The target is antibiotic biosynthesis monooxygenase from Xanthomonadaceae.

Target sequence: MYGLIGSFKAAAEQREALLAILLENVSGMPGCLAYVVAEDPDDPDGIWITEVWDSADSHKASLAIPTVKDAIARAMPLIAGFGQRTETRPVGGLGLQAGA

Starting nanobody sequence: QVQLQESGGGLVQPGGSLRLSCAASGFTSDVLYMSWVRQAPGEGREWVSSIDPDDSTIFYAKSVKGRFTIARDNVKNTLYLLMDSLKSDDTAVYYCAKLTEYGNWLSLSWGQGTQVTVSS

All structures and binding effects here are computed predictions that only experiments could confirm.

The p.Leu106Tyr mutation in CDR3 leaves predicted affinity essentially unchanged. Leucine rests against target Phe82; tyrosine keeps that contact and also reaches target Arg85, hydrogen bonding to it. The extra bond brings no clear benefit, so the starting design is kept.

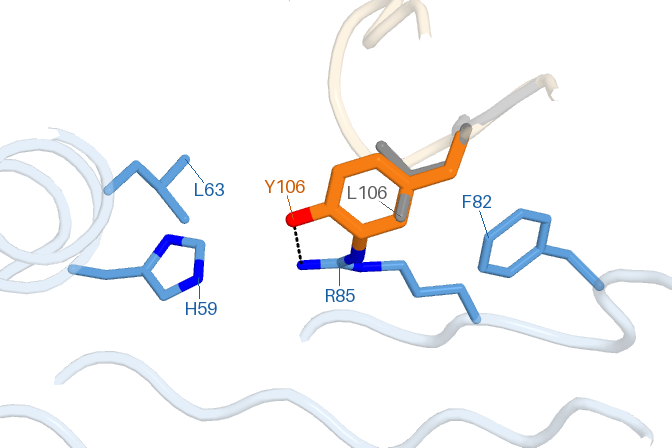
Close-up of p.Leu106Tyr, with the old side chain gray, the new one orange and target His59, Leu63, Phe82 and Arg85 blue. Here and below, any dashes link polar atoms that lie close in one sampled model; some don't hold up in repeat predictions, and the text doesn't count them.

The double mutant p.Tyr33His + p.Leu99Ile is predicted to diminish binding and is dropped. In CDR1, Tyr33 lies against target Lys69, Ile72 and Met76 and hydrogen bonds to the Lys69 backbone, while CDR3 Leu99 meets target Met76 and Phe82. The mutant cannot be placed reliably. A polar histidine or a beta-branched isoleucine may fit this largely hydrophobic surface poorly, but their effects cannot be separated.

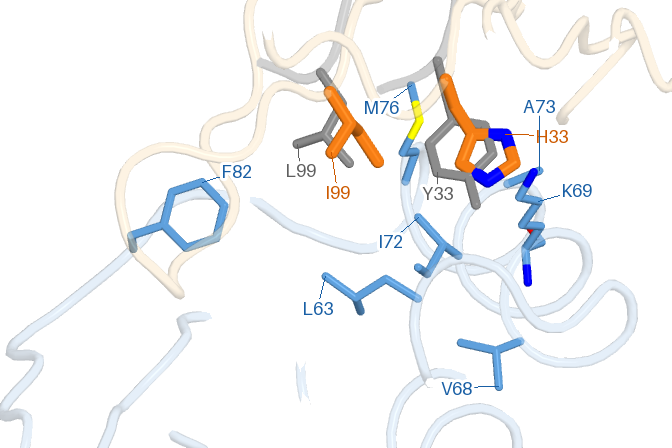
The p.Tyr33His + p.Leu99Ile sites with target Lys69, Ile72, Met76 and Phe82.

With p.Asn104Tyr, the modelled interaction gets weaker, so asparagine stays. This CDR3 residue uses its backbone to hydrogen bond with target Arg85. A bulky ring may disturb the loop, though the mutant's geometry is too uncertain to tell.

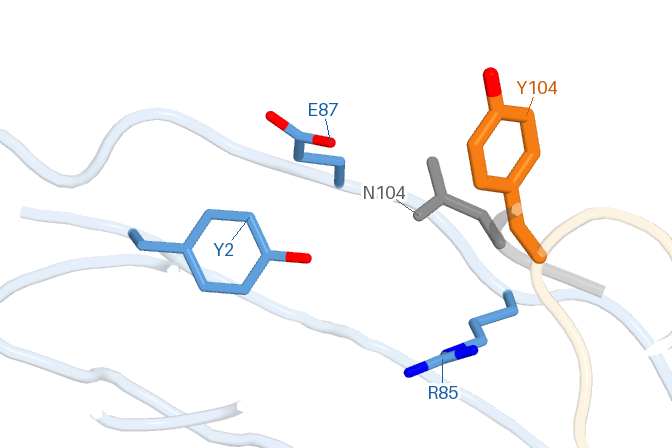
The p.Asn104Tyr mutant overlaid on the earlier design's pose, with target Tyr2, Arg85 and Glu87.

For p.Leu106Ile, predicted affinity decreases, and leucine is retained. No dependable model shows what becomes of the contact with target Phe82. Since the larger tyrosine is tolerated here, branching next to the backbone is a likelier problem than size.

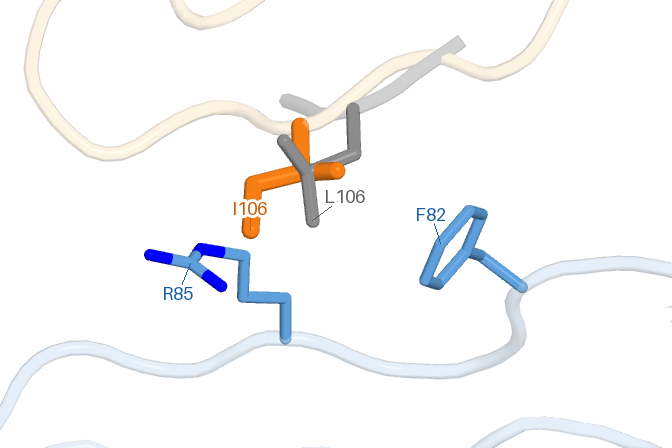
The p.Leu106Ile site with target Phe82 and Arg85.

In CDR2, p.Ser50Thr is predicted to be harmful and is not kept. Serine only grazes target Ala73, and the mutant's placement is unresolved, so the contacts do not explain why an added methyl group matters.

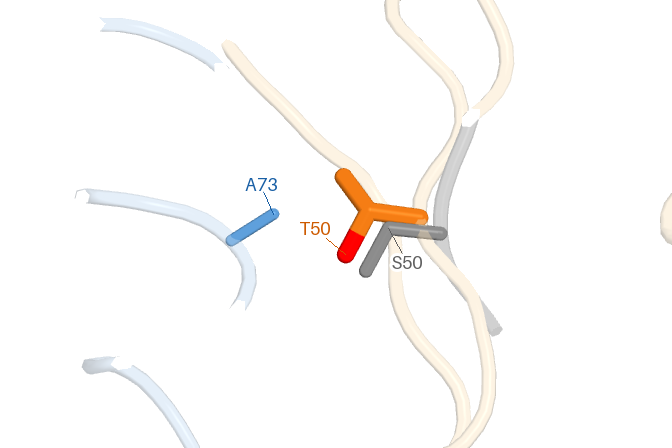
Close-up of p.Ser50Thr with target Ala73.

The p.Ser35Phe mutation is predicted to diminish binding, leaving serine in place. This small CDR1 side chain already touches target Met76, so a phenyl ring may crowd the helix. That remains an inference, as the mutant has no trustworthy bound structure.

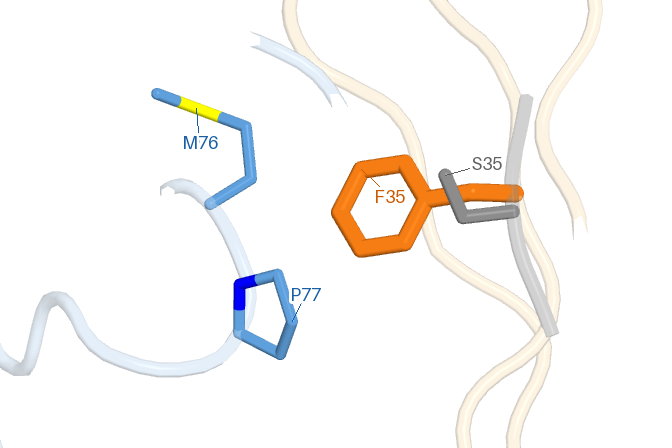
The p.Ser35Phe site with target Met76 and Pro77.

With p.Phe59Tyr, predicted affinity decreases, and the starting design stands. The binder's Phe59, in CDR2, leans on target Lys69 and Asp70. Where tyrosine would sit is unclear, but its hydroxyl may be costly to bury.

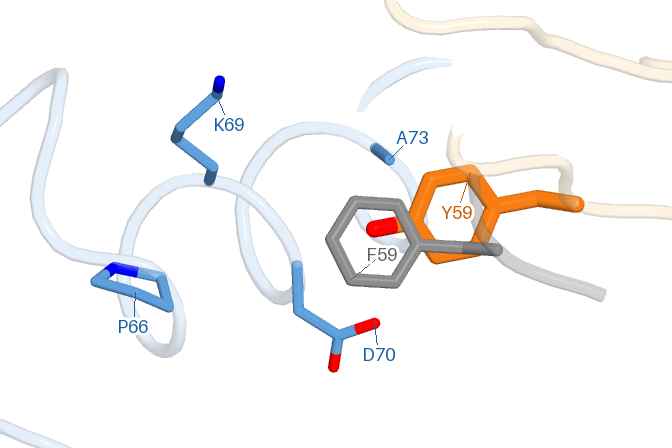
View of p.Phe59Tyr with target Pro66, Lys69, Asp70 and Ala73.

The p.Tyr33Phe mutation is predicted to boost binding, and this mutant becomes the best design so far. Phenylalanine gives up the hydrogen bond to the backbone of target Lys69 but still covers Lys69, Ile72 and Met76. Nonpolar contact seems to be what matters here: a hydroxyl must shed water to enter an interface, and its hydrogen bond may not repay that cost.

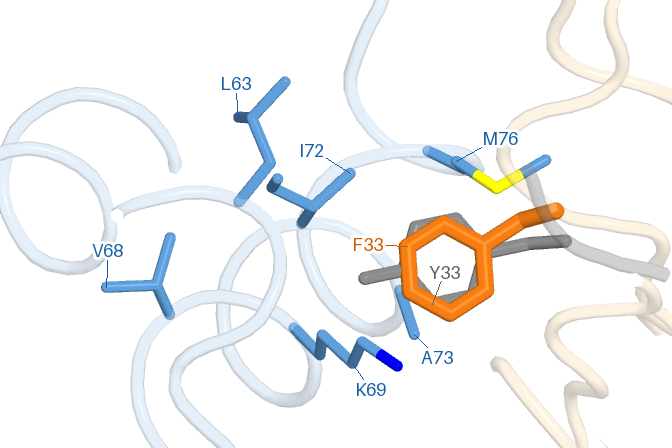
Close-up of p.Tyr33Phe with target Lys69, Ile72, Ala73 and Met76.

On this Phe33 background, p.Phe59His makes the modelled interaction weaker and is discarded. Histidine holds no lasting contact where phenylalanine meets target Lys69 and Asp70. Binder Thr57 also loses target Lys69, and binder Leu99 loses target Phe82. New contacts from binder Asn104 and Trp105 to target Tyr2 and Leu4, respectively, apparently do not compensate. Both replacements at binder position 59 point to a preference for a nonpolar ring.

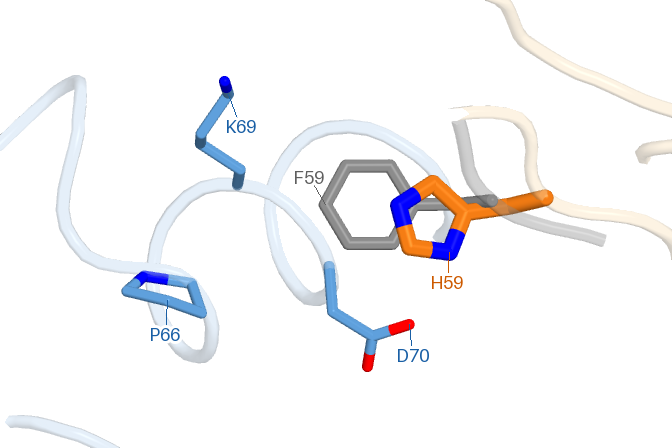
The p.Phe59His site with target Pro66, Lys69 and Asp70.

The p.Asp52Tyr mutation is predicted to be harmless but no real improvement, so aspartate stays. Its salt bridge from CDR2 to target Lys69 gives way to ring contact and a hydrogen bond to that lysine's backbone. Binder Phe33 trades target Lys69 for Ala73, while target Met76 loses binder Ser35 and Leu99 and gains Leu108 and Trp110. These exchanges seem to cancel out.

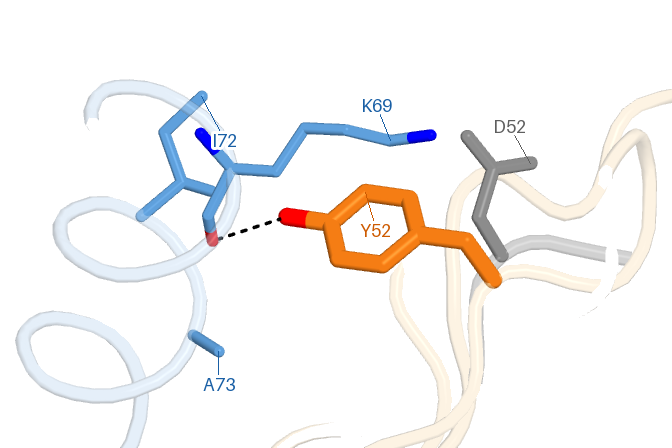
View of p.Asp52Tyr with target Lys69, Ile72 and Ala73.

For p.Asp55Thr, predicted affinity decreases, and the mutation is dropped. This CDR2 aspartate also forms a salt bridge with target Lys69, whereas neutral threonine finds no stable partner. Binder Thr57 and Leu99 again let go of target Lys69 and Phe82, although binder Trp105 and Leu106 gain interactions with target Arg85. Losing the charge pair with no local replacement is a plausible cause.

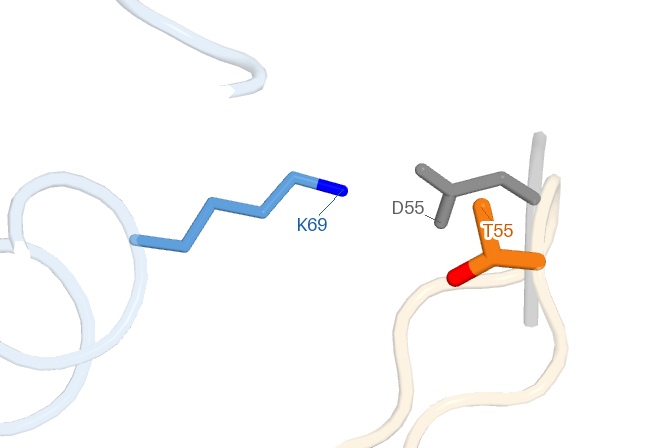
Close-up of p.Asp55Thr with target Lys69.

With p.Ser107Tyr + p.Leu108Arg, the modelled interaction gets much weaker, and neither mutation is kept. In CDR3, Ser107 only brushes target Phe82, while Leu108 nestles against target Ile79 and Phe82. The mutant has no reliable binding mode. Putting a charge on that hydrophobic patch could be costly, but the added tyrosine bulk could also be responsible.

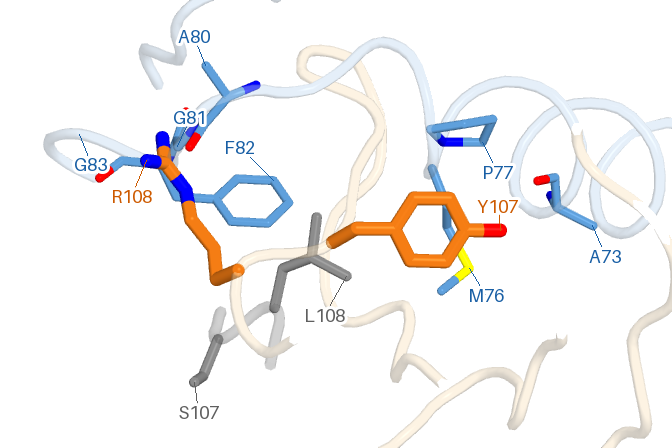
The p.Ser107Tyr + p.Leu108Arg mutant overlaid on the earlier design's pose, with target Met76, Pro77 and Phe82.

The pair p.Ala97Tyr + p.Leu106Thr is predicted to diminish binding sharply and is rejected. Binder Ala97 just reaches target Met76, and binder Leu106 now lies against target Phe82 and Arg85. Tyrosine may be too large, and threonine shares the beta branch of the isoleucine tried earlier. With both changed together and no clear bound structure, neither can be singled out.

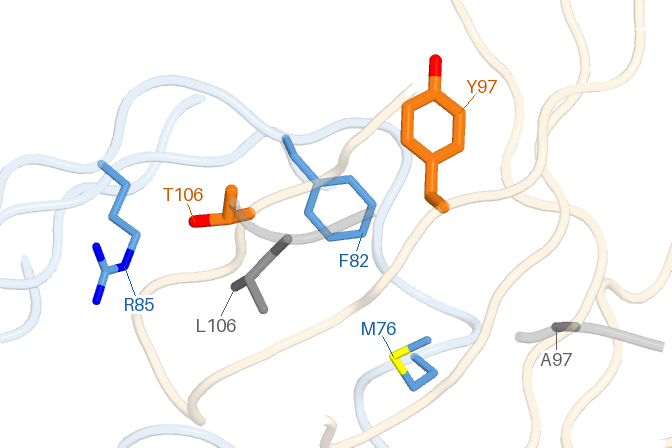
The p.Ala97Tyr + p.Leu106Thr sites with target Met76, Phe82 and Arg85.

The pair p.Phe33Leu + p.Leu99Met is predicted to be helpful, and both mutations enter the best design so far. Leu33 touches target Ile72 and Ala73, where phenylalanine touches Lys69, Ile72 and Met76. Met99 preserves leucine's contacts with target Met76 and Phe82. Binder Asp52 and Leu108 settle against target Lys69 and Met76, respectively, while binder Thr57 loses Lys69 and binder Glu101 loses its salt bridge to target Arg85. The aliphatic pair may fit the helix more snugly, though the credit cannot be divided.

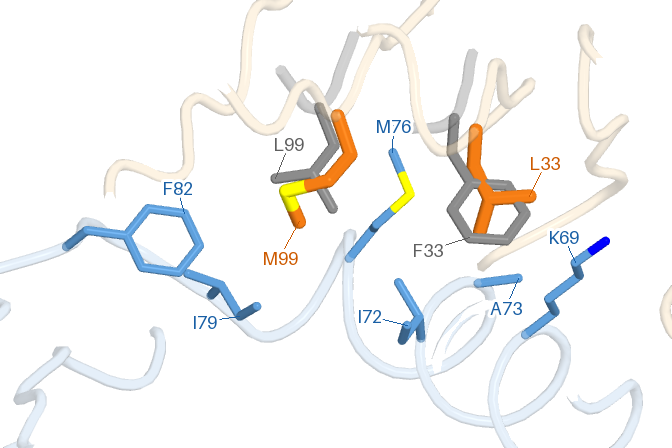
View of p.Phe33Leu + p.Leu99Met with target Lys69, Ile72, Ala73, Met76 and Phe82.

When p.Asn104Pro is added, predicted affinity increases, and proline is carried forward. The backbone hydrogen bond from this position to target Arg85 disappears, and the proline ring fits against target Tyr2, Leu4 and Glu87. The backbone of binder Leu106 now bonds to Arg85, while binder Met99 leaves target Phe82. Unlike the bulky tyrosine tried here, compact proline may hold CDR3 in a shape that suits the target's strands.

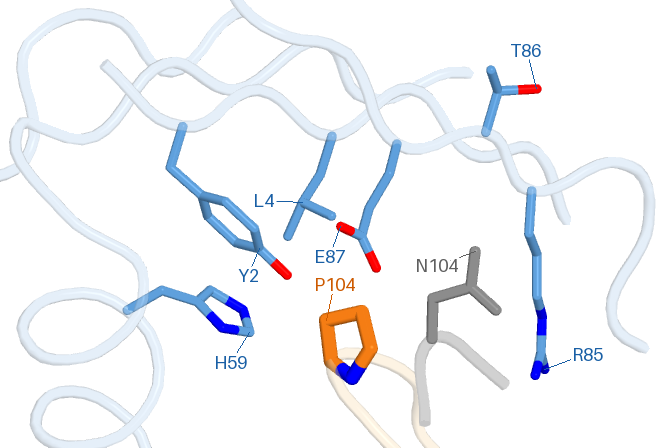
Close-up of p.Asn104Pro with target Tyr2, Leu4, Arg85 and Glu87.

The p.Ile58Thr mutation is predicted to be neutral, so isoleucine remains. Neither side chain at this CDR2 position engages the target consistently. Binder Leu33 loses a contact with target Met76 that it has in the best design so far, without evident cost.

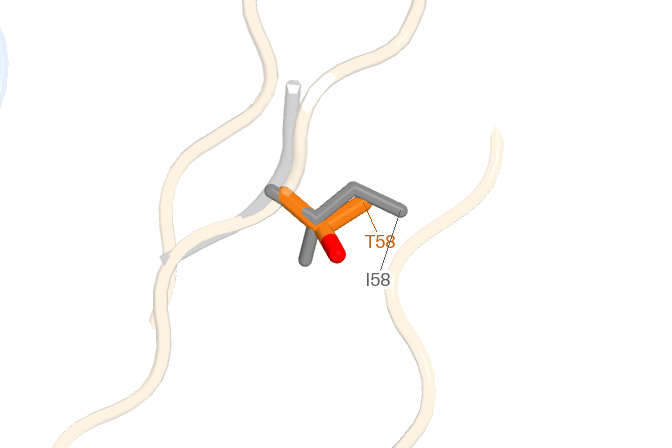
The p.Ile58Thr site, with no target residue near enough to draw.

With p.Trp105Phe, the modelled interaction gets weaker, and tryptophan is kept. Its broad ring system extends from CDR3 across target Leu4, Arg85 and Thr86. Phenylalanine sustains none of these contacts, probably because it is too small to span that surface.

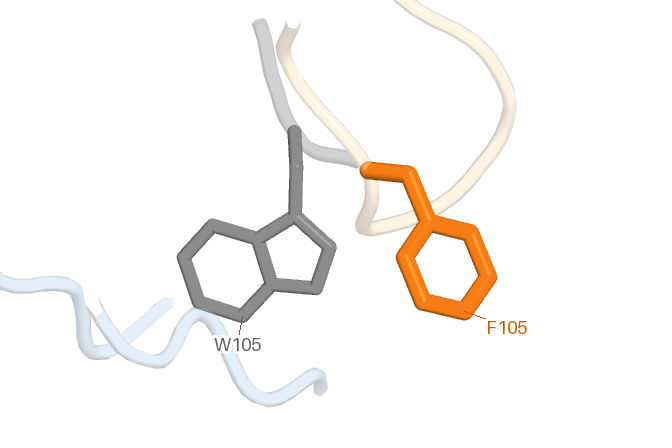
View of p.Trp105Phe with the old binder overlaid on the new pose and no target residue near enough to draw.

The best design overall carries p.Tyr33Leu + p.Leu99Met + p.Asn104Pro relative to the start. It is predicted to bind far better than the starting nanobody, and its interface is modelled with confidence.

Final sequence: QVQLQESGGGLVQPGGSLRLSCAASGFTSDVLLMSWVRQAPGEGREWVSSIDPDDSTIFYAKSVKGRFTIARDNVKNTLYLLMDSLKSDDTAVYYCAKMTEYGPWLSLSWGQGTQVTVSS

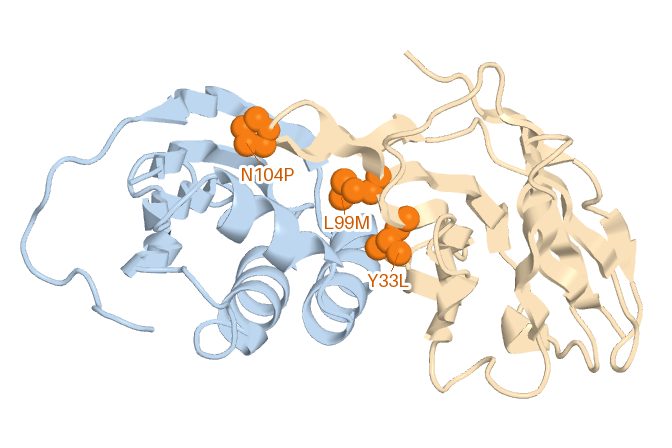
The whole final complex, with the target pale blue, the binder pale orange and side chains that differ from the start as orange spheres.

Against this target, the predictions favor nonpolar cover for the helical face formed by Ile72, Ala73, Met76 and Pro77. Binder Leu33 and Met99 provide it together, supported by Leu32, Leu108 and framework Val37, Trp47 and Trp110. Around target Lys69 and Asp70, they favor phenylalanine at binder position 59 and aspartate at 55, although the latter's salt bridge is not seen in the final model. Binder position 52 can engage the lysine with either aspartate or tyrosine. On the target's strands, they favor binder Pro104 against Tyr2, Leu4 and Glu87, a large tryptophan at 105, and leucine at 106, where tyrosine is also tolerated.

The predictions argue against more polar rings at binder positions 33 and 59, enlarging Ser35 or Ser50, tyrosine at 104, a smaller ring at 105 and beta branching at 106. Bulk at binder positions 97 and 107 and charge at 108 are also suspect, though they appear only in double mutants. Overall, well-fitted nonpolar contact appears to do more for predicted binding than additional hydrogen bonds.